Reshaping a minibinder against a bacterial acyltransferase

The surface covered by this minibinder lay near the amino terminus of an acyltransferase from Gammaproteobacteria. It consisted mostly of loops, with a short strand among them, and offered both hydrophobic side chains and accessible backbone. Every structure and outcome described here was computed, and none was confirmed by experiment.

Target sequence: MKYIFRAKLGKCTIHRNVKLFSPWKLQVGDGSNIQMDSFIDCRGGVIIGNNVDITLGIKIISEYHDIQSSTYVTISSPVKIEDYCVIGSFAIILPGVTLREGTVIGSGSVVTKSTDEYSLYCGSPAIFKKSRSRKLIYHPYYKRPFH

Starting binder sequence, 94 residues: GGEYEDEEYTSYEVLLEQAEEQFDEFLENKENVDEEEVEDAKEFLEFLREENDELYESGDMSEDEYEEHQEQLDSVQRMMNKLYDEMRDDHHHQ

Computed backbone of the complex, before any changes:
Amino acid sequence: MKYIFRAKLGKCTIHRNVKLFSPWKLQVGDGSNIQMDSFIDCRGGVIIGNNVDITLGIKIISEYHDIQSSTYVTISSPVKIEDYCVIGSFAIILPGVTLREGTVIGSGSVVTKSTDEYSLYCGSPAIFKKSRSRKLIYHPYYKRPFH
Amino acid sequence: GGEYEDEEYTSYEVLLEQAEEQFDEFLENKENVDEEEVEDAKEFLEFLREENDELYESGDMSEDEYEEHQEQLDSVQRMMNKLYDEMRDDHHHQ
Repeated sequence: MKYIFRAKLGKCTIHRNVKLFSPWKLQVGDGSNIQMDSFIDCRGGVIIGNNVDITLGIKIISEYHDIQSSTYVTISSPVKIEDYCVIGSFAIILPGVTLREGTVIGSGSVVTKSTDEYSLYCGSPAIFKKSRSRKLIYHPYYKRPFH
Repeated sequence: GGEYEDEEYTSYEVLLEQAEEQFDEFLENKENVDEEEVEDAKEFLEFLREENDELYESGDMSEDEYEEHQEQLDSVQRMMNKLYDEMRDDHHHQ
């Protein structure tokens, strides 16, 4: 036992045609939504908080090879997506990244580093663009199908 | 529960489907399977059984869905048992 990561599934919506690699290392909190065609590699652990909106075709990666290693070892590096984050369509989140509460990732962005709270990041690599309102009360989760 | 249309796909069912695919992959590539990963997957199967029971008992799942999920879980369990048997039976070869 000892370890560590336990699967958790709150009241959330995970759309059909979402691919999950090693889903036993996934946690998803209440109110969150994961749209179609997203791919989530959970081998390094993926924690998605409450009221997170992950839109169409997102890729979340939690493992990589260490190119500085003489044996090319695989490194597991968890991804954490805190409450109220919004991840725009086709964005890519790289291993070890924490999206702090309220982060918005613009569509098509590649996030290589952890973000600040309540901030918009865009681009490849994604960089800070502007601050976001902290008064958030929405719940992306919805009853299936379109409710 | 909530309101449902004709859509019967739930977040639980997505997890179950993805777990099945992963166990199929274990069997197809058993020479490359990490035993620790299989143990983690076994614990996940237990989690899915408990969640299936809870959803049924809370009224969020029909009896037909519950039984269908039980058969799917049993099928995955048999895949896992077969994988373990092949890995452990190496000890009993001459």

At the start, the binder's first helix ran past target Leu9, Ile14 and the strand from Lys19 to Phe21, while its second helix met target Ala7, Leu9, Pro23 and Trp24. Each variant was made from the best design so far, called the reference, and compared with it.

The first variant put glycine in place of Asp40, a probable improvement. The aspartate, in the second helix, had rested against target Trp24, whereas glycine only grazed Trp24 and Tyr3, and the binder shifted. Removing a charge from beside the indole ring may have helped enough to offset glycine's usual cost to a helix. This variant became the reference.

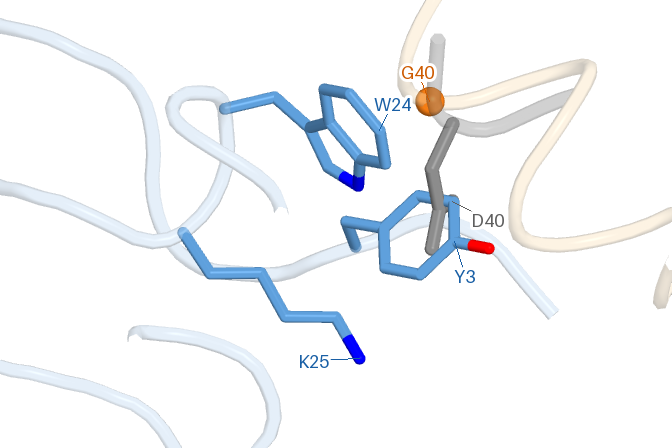
Glycine in place of binder Asp40 near target Tyr3, Trp24 and Lys25, with the old side chain gray, the new residue orange and target residues blue. The close-ups each come from a single predicted structure, whose polar contacts are dashed; the description keeps to bonds found in a majority of the models.

The model suggested that phenylalanine in place of Gln18 greatly hindered recognition of the target. From the first helix, the glutamine had hydrogen-bonded to the backbone of target Val18 and Leu20 and lain against Leu20. A phenyl ring cannot make such bonds, which may be why no reliable binding arrangement emerged.

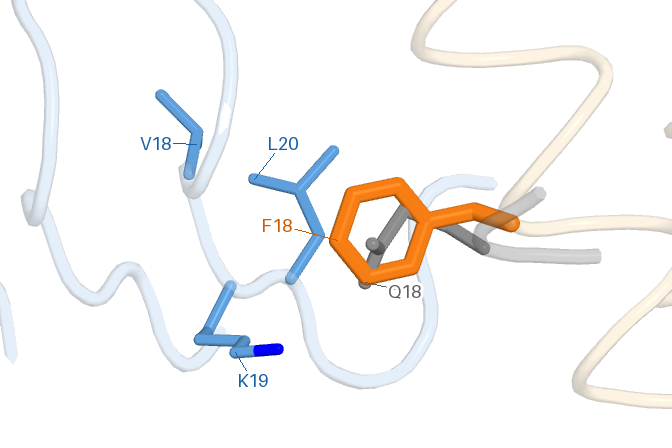
Phenylalanine in place of binder Gln18, with target Val18, Lys19 and Leu20.

Next came serine in place of Gly1, aspartate in place of Glu3, serine in place of Gln22 and isoleucine in place of Val33, after which predicted affinity stood above that of the reference. Binder position 22 kept its contact with target Trp24 but lost a hydrogen bond to the backbone of target Ser22. Of the other positions, all in loops, only Asp3 reached the target, brushing His147. The binder moved, bringing its Glu8 against target Arg144. No single change could be credited, and all four were carried forward.

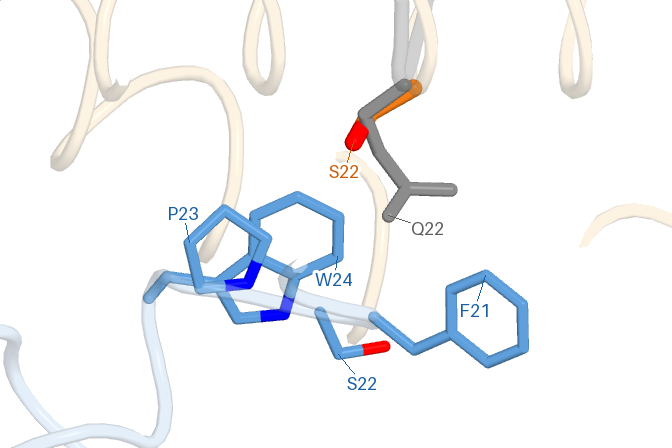
Serine in place of binder Gln22, with target Phe21, Ser22, Pro23 and Trp24.

Lysine in place of Phe44 was a probable impairment, and a large one. The phenylalanine had projected from the second helix onto target Phe5, Pro23 and Trp24. With lysine the model found no convincing complex, presumably because a flexible, charged chain suited that hydrophobic patch poorly.

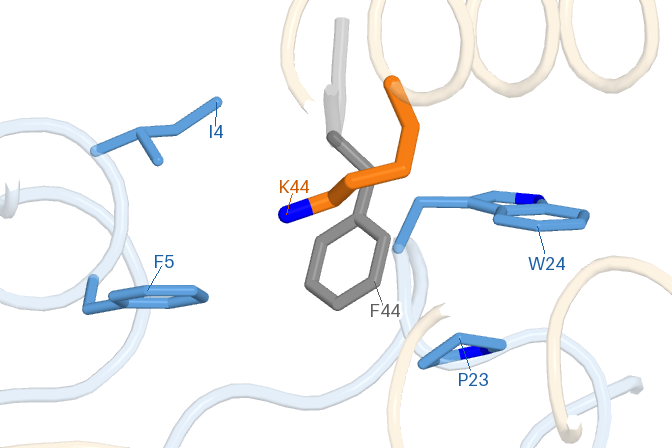
Lysine in place of binder Phe44, with target Ile4, Phe5, Pro23 and Trp24.

Histidine in place of Phe44, the model suggested, sharply weakened recognition. The smaller, more polar ring still met target Pro23 and Trp24 but no longer Phe5. The binder shifted, and its Gln18 lost the bond to target Leu20. New contacts with target His15, Arg16 and Tyr142 evidently did not compensate.

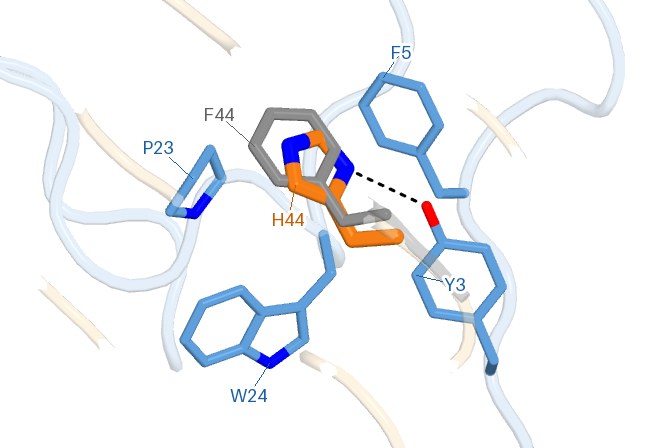
Histidine in place of binder Phe44, with target Tyr3, Phe5, Pro23 and Trp24.

With tyrosine in place of Phe44, computed affinity stood below that of the reference. Tyrosine also kept target Pro23 and Trp24 and lost Phe5 as the binder moved. Its resemblance to phenylalanine may have limited the damage, but even an added hydroxyl seemed unwelcome.

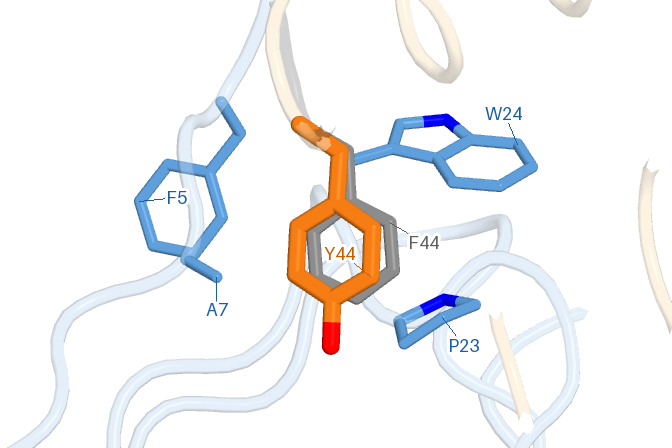
Tyrosine in place of binder Phe44, with target Phe5, Ala7, Pro23 and Trp24.

Methionine in place of Ala41 was a probable improvement. Both residues touched target Trp24 from the second helix, but the longer, pliable methionine could plausibly cover more of the ring. As the binder resettled, its Phe23 reached Trp24, its Glu37 reached target Lys25, and its Ser22 bonded to the backbone of target Ser22. Some contacts with target Phe5, Leu9 and Arg144 lapsed. The methionine was kept.

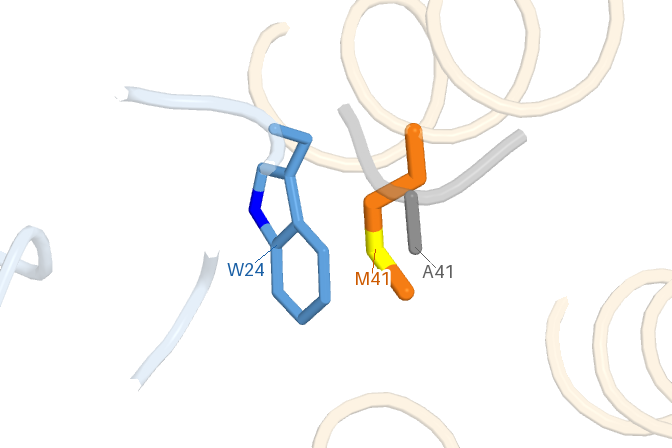
Methionine in place of binder Ala41, with target Trp24.

One variant combined aspartate in place of Glu7, tyrosine in place of Leu15, arginine in place of Glu37 and aspartate in place of Glu51, and the model suggested that it severely hindered recognition. No dependable complex was found. Glu37 had formed a hydrogen bond with target Trp24 and a salt bridge with Lys25, which arginine might repel. Leu15 had touched target Leu9, while Glu7 and Glu51 had made little or no contact. The blame could not be assigned to any one change.

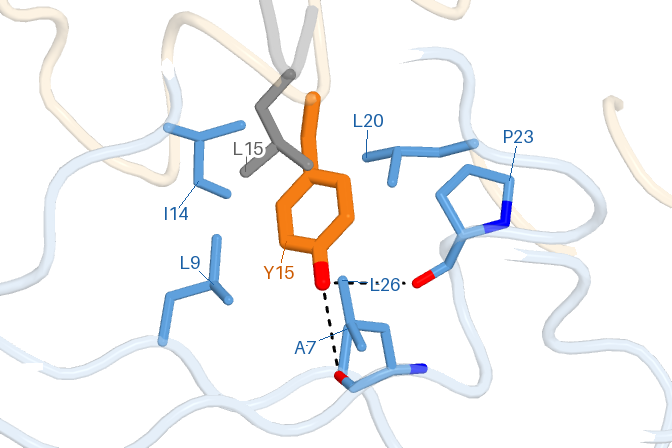
Tyrosine in place of binder Leu15, with target Ala7, Leu9, Ile14, Leu20, Pro23 and Leu26.

Glutamate in place of Asp34 left predicted affinity below that of the reference. Neither residue at this loop position held a lasting contact with the target. The binder shifted and its Glu36 gained a salt bridge with target Lys2, so the contacts did not explain the decline.

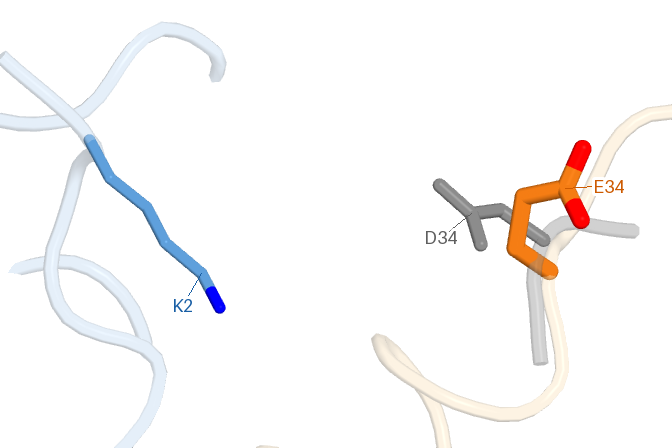
Glutamate in place of binder Asp34, with target Lys2.

Phenylalanine in place of Ser22 was a probable impairment of considerable size. The binder's serine had bonded to the backbone of target Ser22 and sat against Pro23 and Trp24. The ring lay instead against target Leu20, Phe21 and Pro23, without that bond. Its bulk apparently displaced the binder, whose Ser11 lost its bond to target Ile14 and whose Phe23 left Trp24.

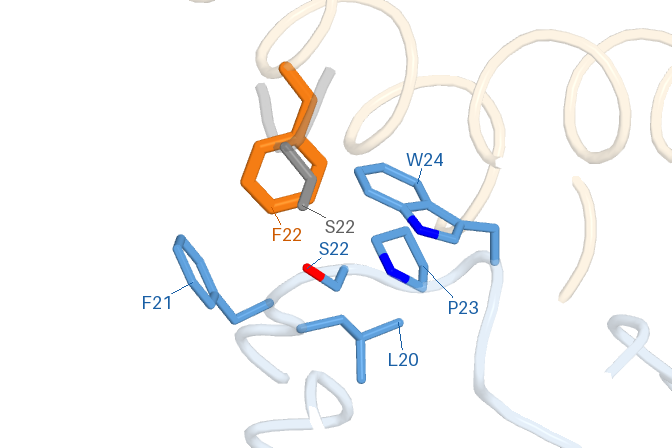
Phenylalanine in place of binder Ser22, with target Leu20, Phe21, Ser22, Pro23 and Trp24.

According to the model, leucine in place of Phe23 greatly hindered recognition. The phenylalanine had reached target Trp24 from the first helix, whereas leucine made no sustained contact. The binder slid, gaining contacts at target Phe5 and Leu9 but losing the bond to target Ser22 and a contact with Lys25. Hydrophobicity alone seemed insufficient without the reach of the ring.

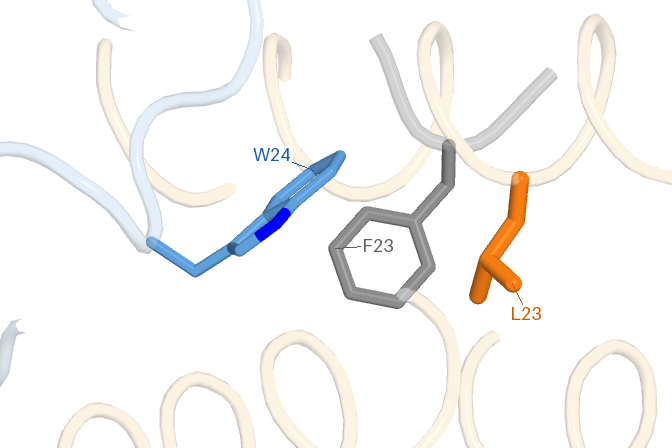
Leucine in place of binder Phe23, with target Trp24.

With threonine in place of Val14, predicted affinity stood far below that of the reference. These similarly shaped residues both touched target Ile14 from the first helix. Elsewhere, binder Ser11 gained a bond to the backbone of target Cys12, and binder Glu37 lost contact with target Lys25. These small differences hardly explained the drop, though a hydroxyl against a hydrophobic neighbor may have been costly.

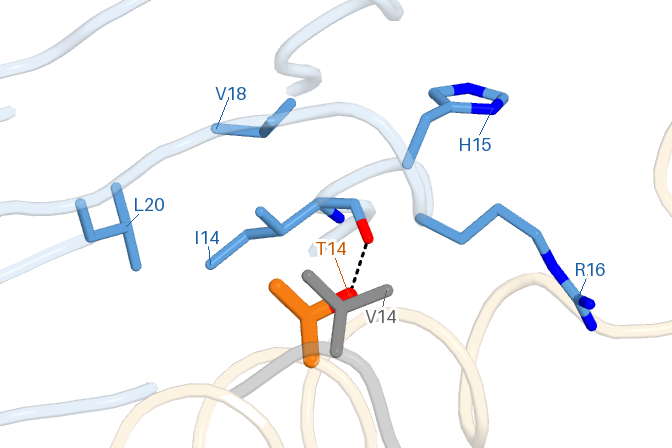
Threonine in place of binder Val14, with target Ile14, His15, Arg16, Val18 and Leu20.

Isoleucine in place of Phe44 was a probable impairment, and a severe one. In this reference the phenylalanine lay against target Ala7, Pro23 and Trp24, and with isoleucine the binder could not be placed with confidence. Taken with the earlier replacements, this suggested that the site needed both a flat ring and a nonpolar surface.

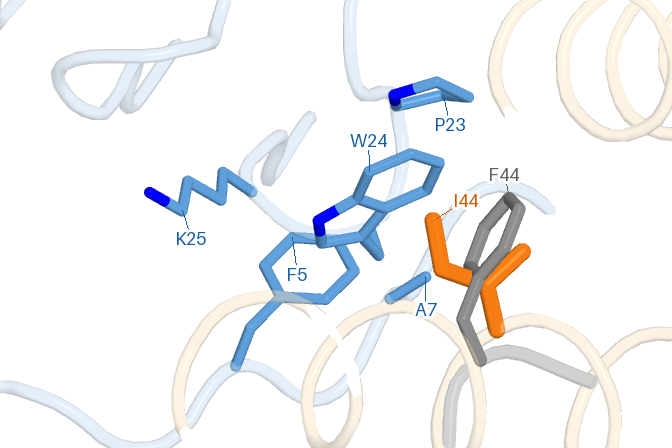
Isoleucine in place of binder Phe44, laid onto the reference's pose, with target Phe5, Ala7, Pro23, Trp24 and Lys25.

Tyrosine in place of Ser11, valine in place of Gln18, lysine in place of Ser22 and methionine in place of Glu43 together, the model suggested, greatly hindered recognition. No credible complex emerged. The original binder residues at 11, 18 and 22 had bonded to the backbone of target Ile14, Leu20 and Ser22, respectively, while Glu43 had no regular partner. Disturbing those anchors at once was a plausible cause, although their separate effects were unresolved.

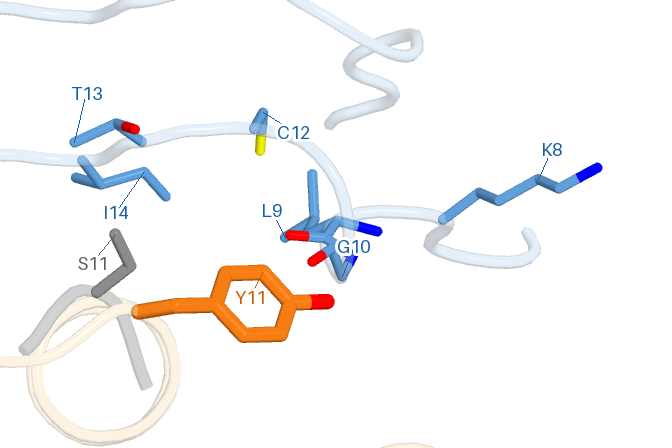
Tyrosine in place of binder Ser11, laid onto the reference's pose, with target Lys8, Leu9, Gly10, Cys12, Thr13 and Ile14.

After threonine was put in place of Ser11, predicted affinity stood above that of the reference. Threonine preserved the hydrogen bond to the backbone of target Ile14 and also touched Leu9, probably through its extra methyl group. Binder Glu8 and Tyr12 joined it against Leu9, while binder Leu15 left that residue and the salt bridge from binder Glu21 to target Lys19 lapsed. This variant became the reference.

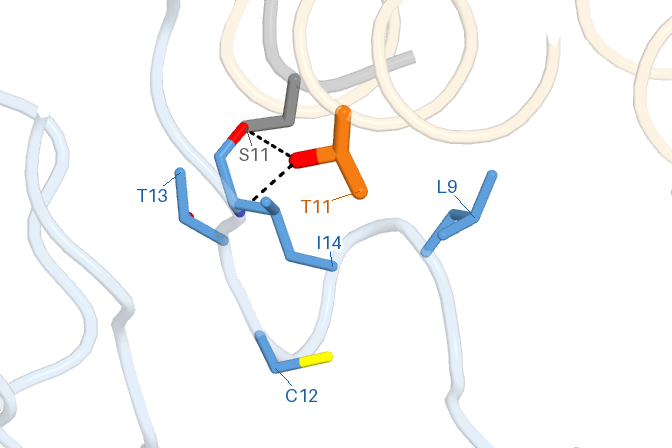
Threonine in place of binder Ser11, with target Leu9, Cys12, Thr13 and Ile14.

Serine in place of Gln18 was a probable impairment. It retained the bond to the backbone of target Leu20 and touched Pro23, but gave up Lys19. The binder shifted, and its Glu8 and Thr11 left target Leu9. The shorter side chain may have kept its bond only at the expense of the fit elsewhere.

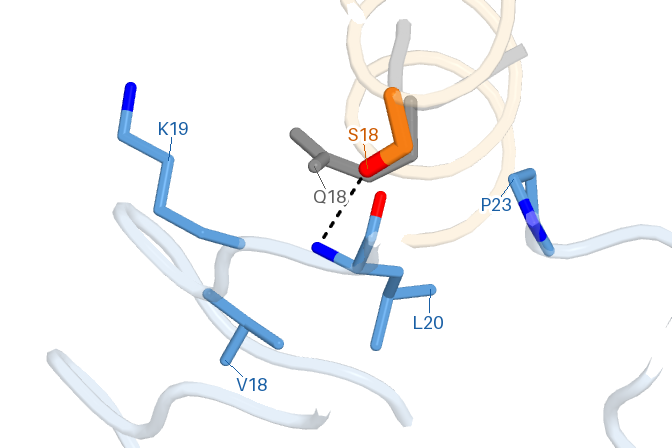
Serine in place of binder Gln18, with target Val18, Lys19, Leu20 and Pro23.

The model suggested that glutamate in place of Tyr12 strongly hindered recognition. The tyrosine had covered target Leu9, whereas glutamate found no stable partner, and binder Glu8 and Thr11 also lost Leu9. Salt bridges appeared with target Arg6 and Arg16, but apparently could not replace that packing.

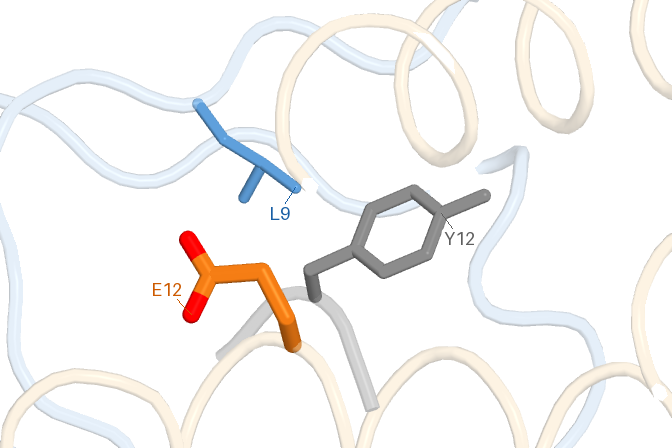
Glutamate in place of binder Tyr12, with target Leu9.

With tyrosine in place of Leu15, now as a lone change, computed affinity stood far below that of the reference. Leucine had fitted against target Phe5 and Ile14. Tyrosine instead met Leu9, Leu20 and Pro23 and bonded to the Pro23 backbone, while the binder moved and its Glu8 and Thr11 lost Leu9. The larger ring probably disrupted the helix's seating despite its new contacts.

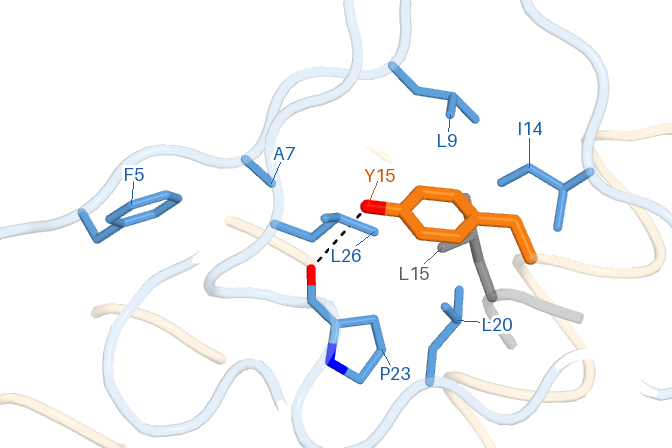
Tyrosine in place of binder Leu15, with target Phe5, Ala7, Leu9, Ile14, Leu20, Pro23 and Leu26.

The best design overall was the variant that introduced Thr11, which also carried Ser1, Asp3, Ser22, Ile33, Gly40 and Met41. It was predicted to bind far better than the starting design, with a confidently modelled interface.

Final binder sequence: SGDYEDEEYTTYEVLLEQAEESFDEFLENKENIDEEEVEGMKEFLEFLREENDELYESGDMSEDEYEEHQEQLDSVQRMMNKLYDEMRDDHHHQ

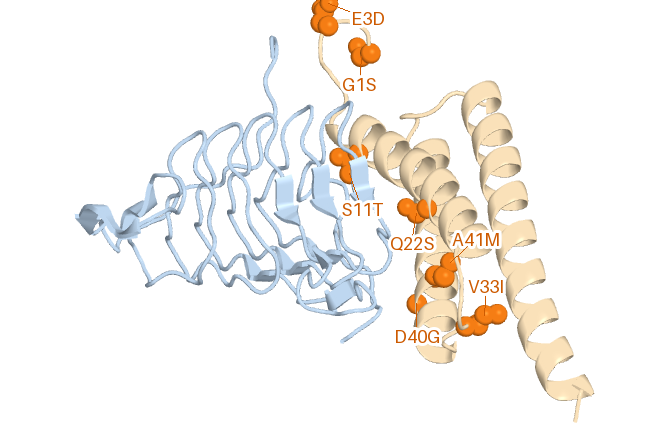
The whole final complex, with the target pale blue, the binder pale orange and side chains that differ from the start as orange spheres.

On this target, the predictions favored close packing around two hydrophobic patches. At target Trp24, Pro23 and Phe5, they preferred phenylalanine at binder position 44 over every alternative tried. Trp24 was further enclosed by binder Phe23, Met41 and Phe26, the last never varied, and glycine did better than aspartate at position 40. At target Leu9 and Ile14, they favored the binder's aromatic Tyr12 and its compact, nonpolar Val14 and Leu15.

They also favored polar side chains of suitable length facing the target backbone: binder Thr11 at target Ile14, binder Gln18 at target Leu20, and binder Ser22 at target Ser22. Binder Glu37 complemented target Lys25, though it was never tested alone. The changes to avoid, by these predictions, were bulky rings at binder positions 15, 18 and 22, added polarity at 14 and 44, and loss of the ring at 12, 23 or 44. New peripheral salt bridges did not rescue any variant in which they appeared.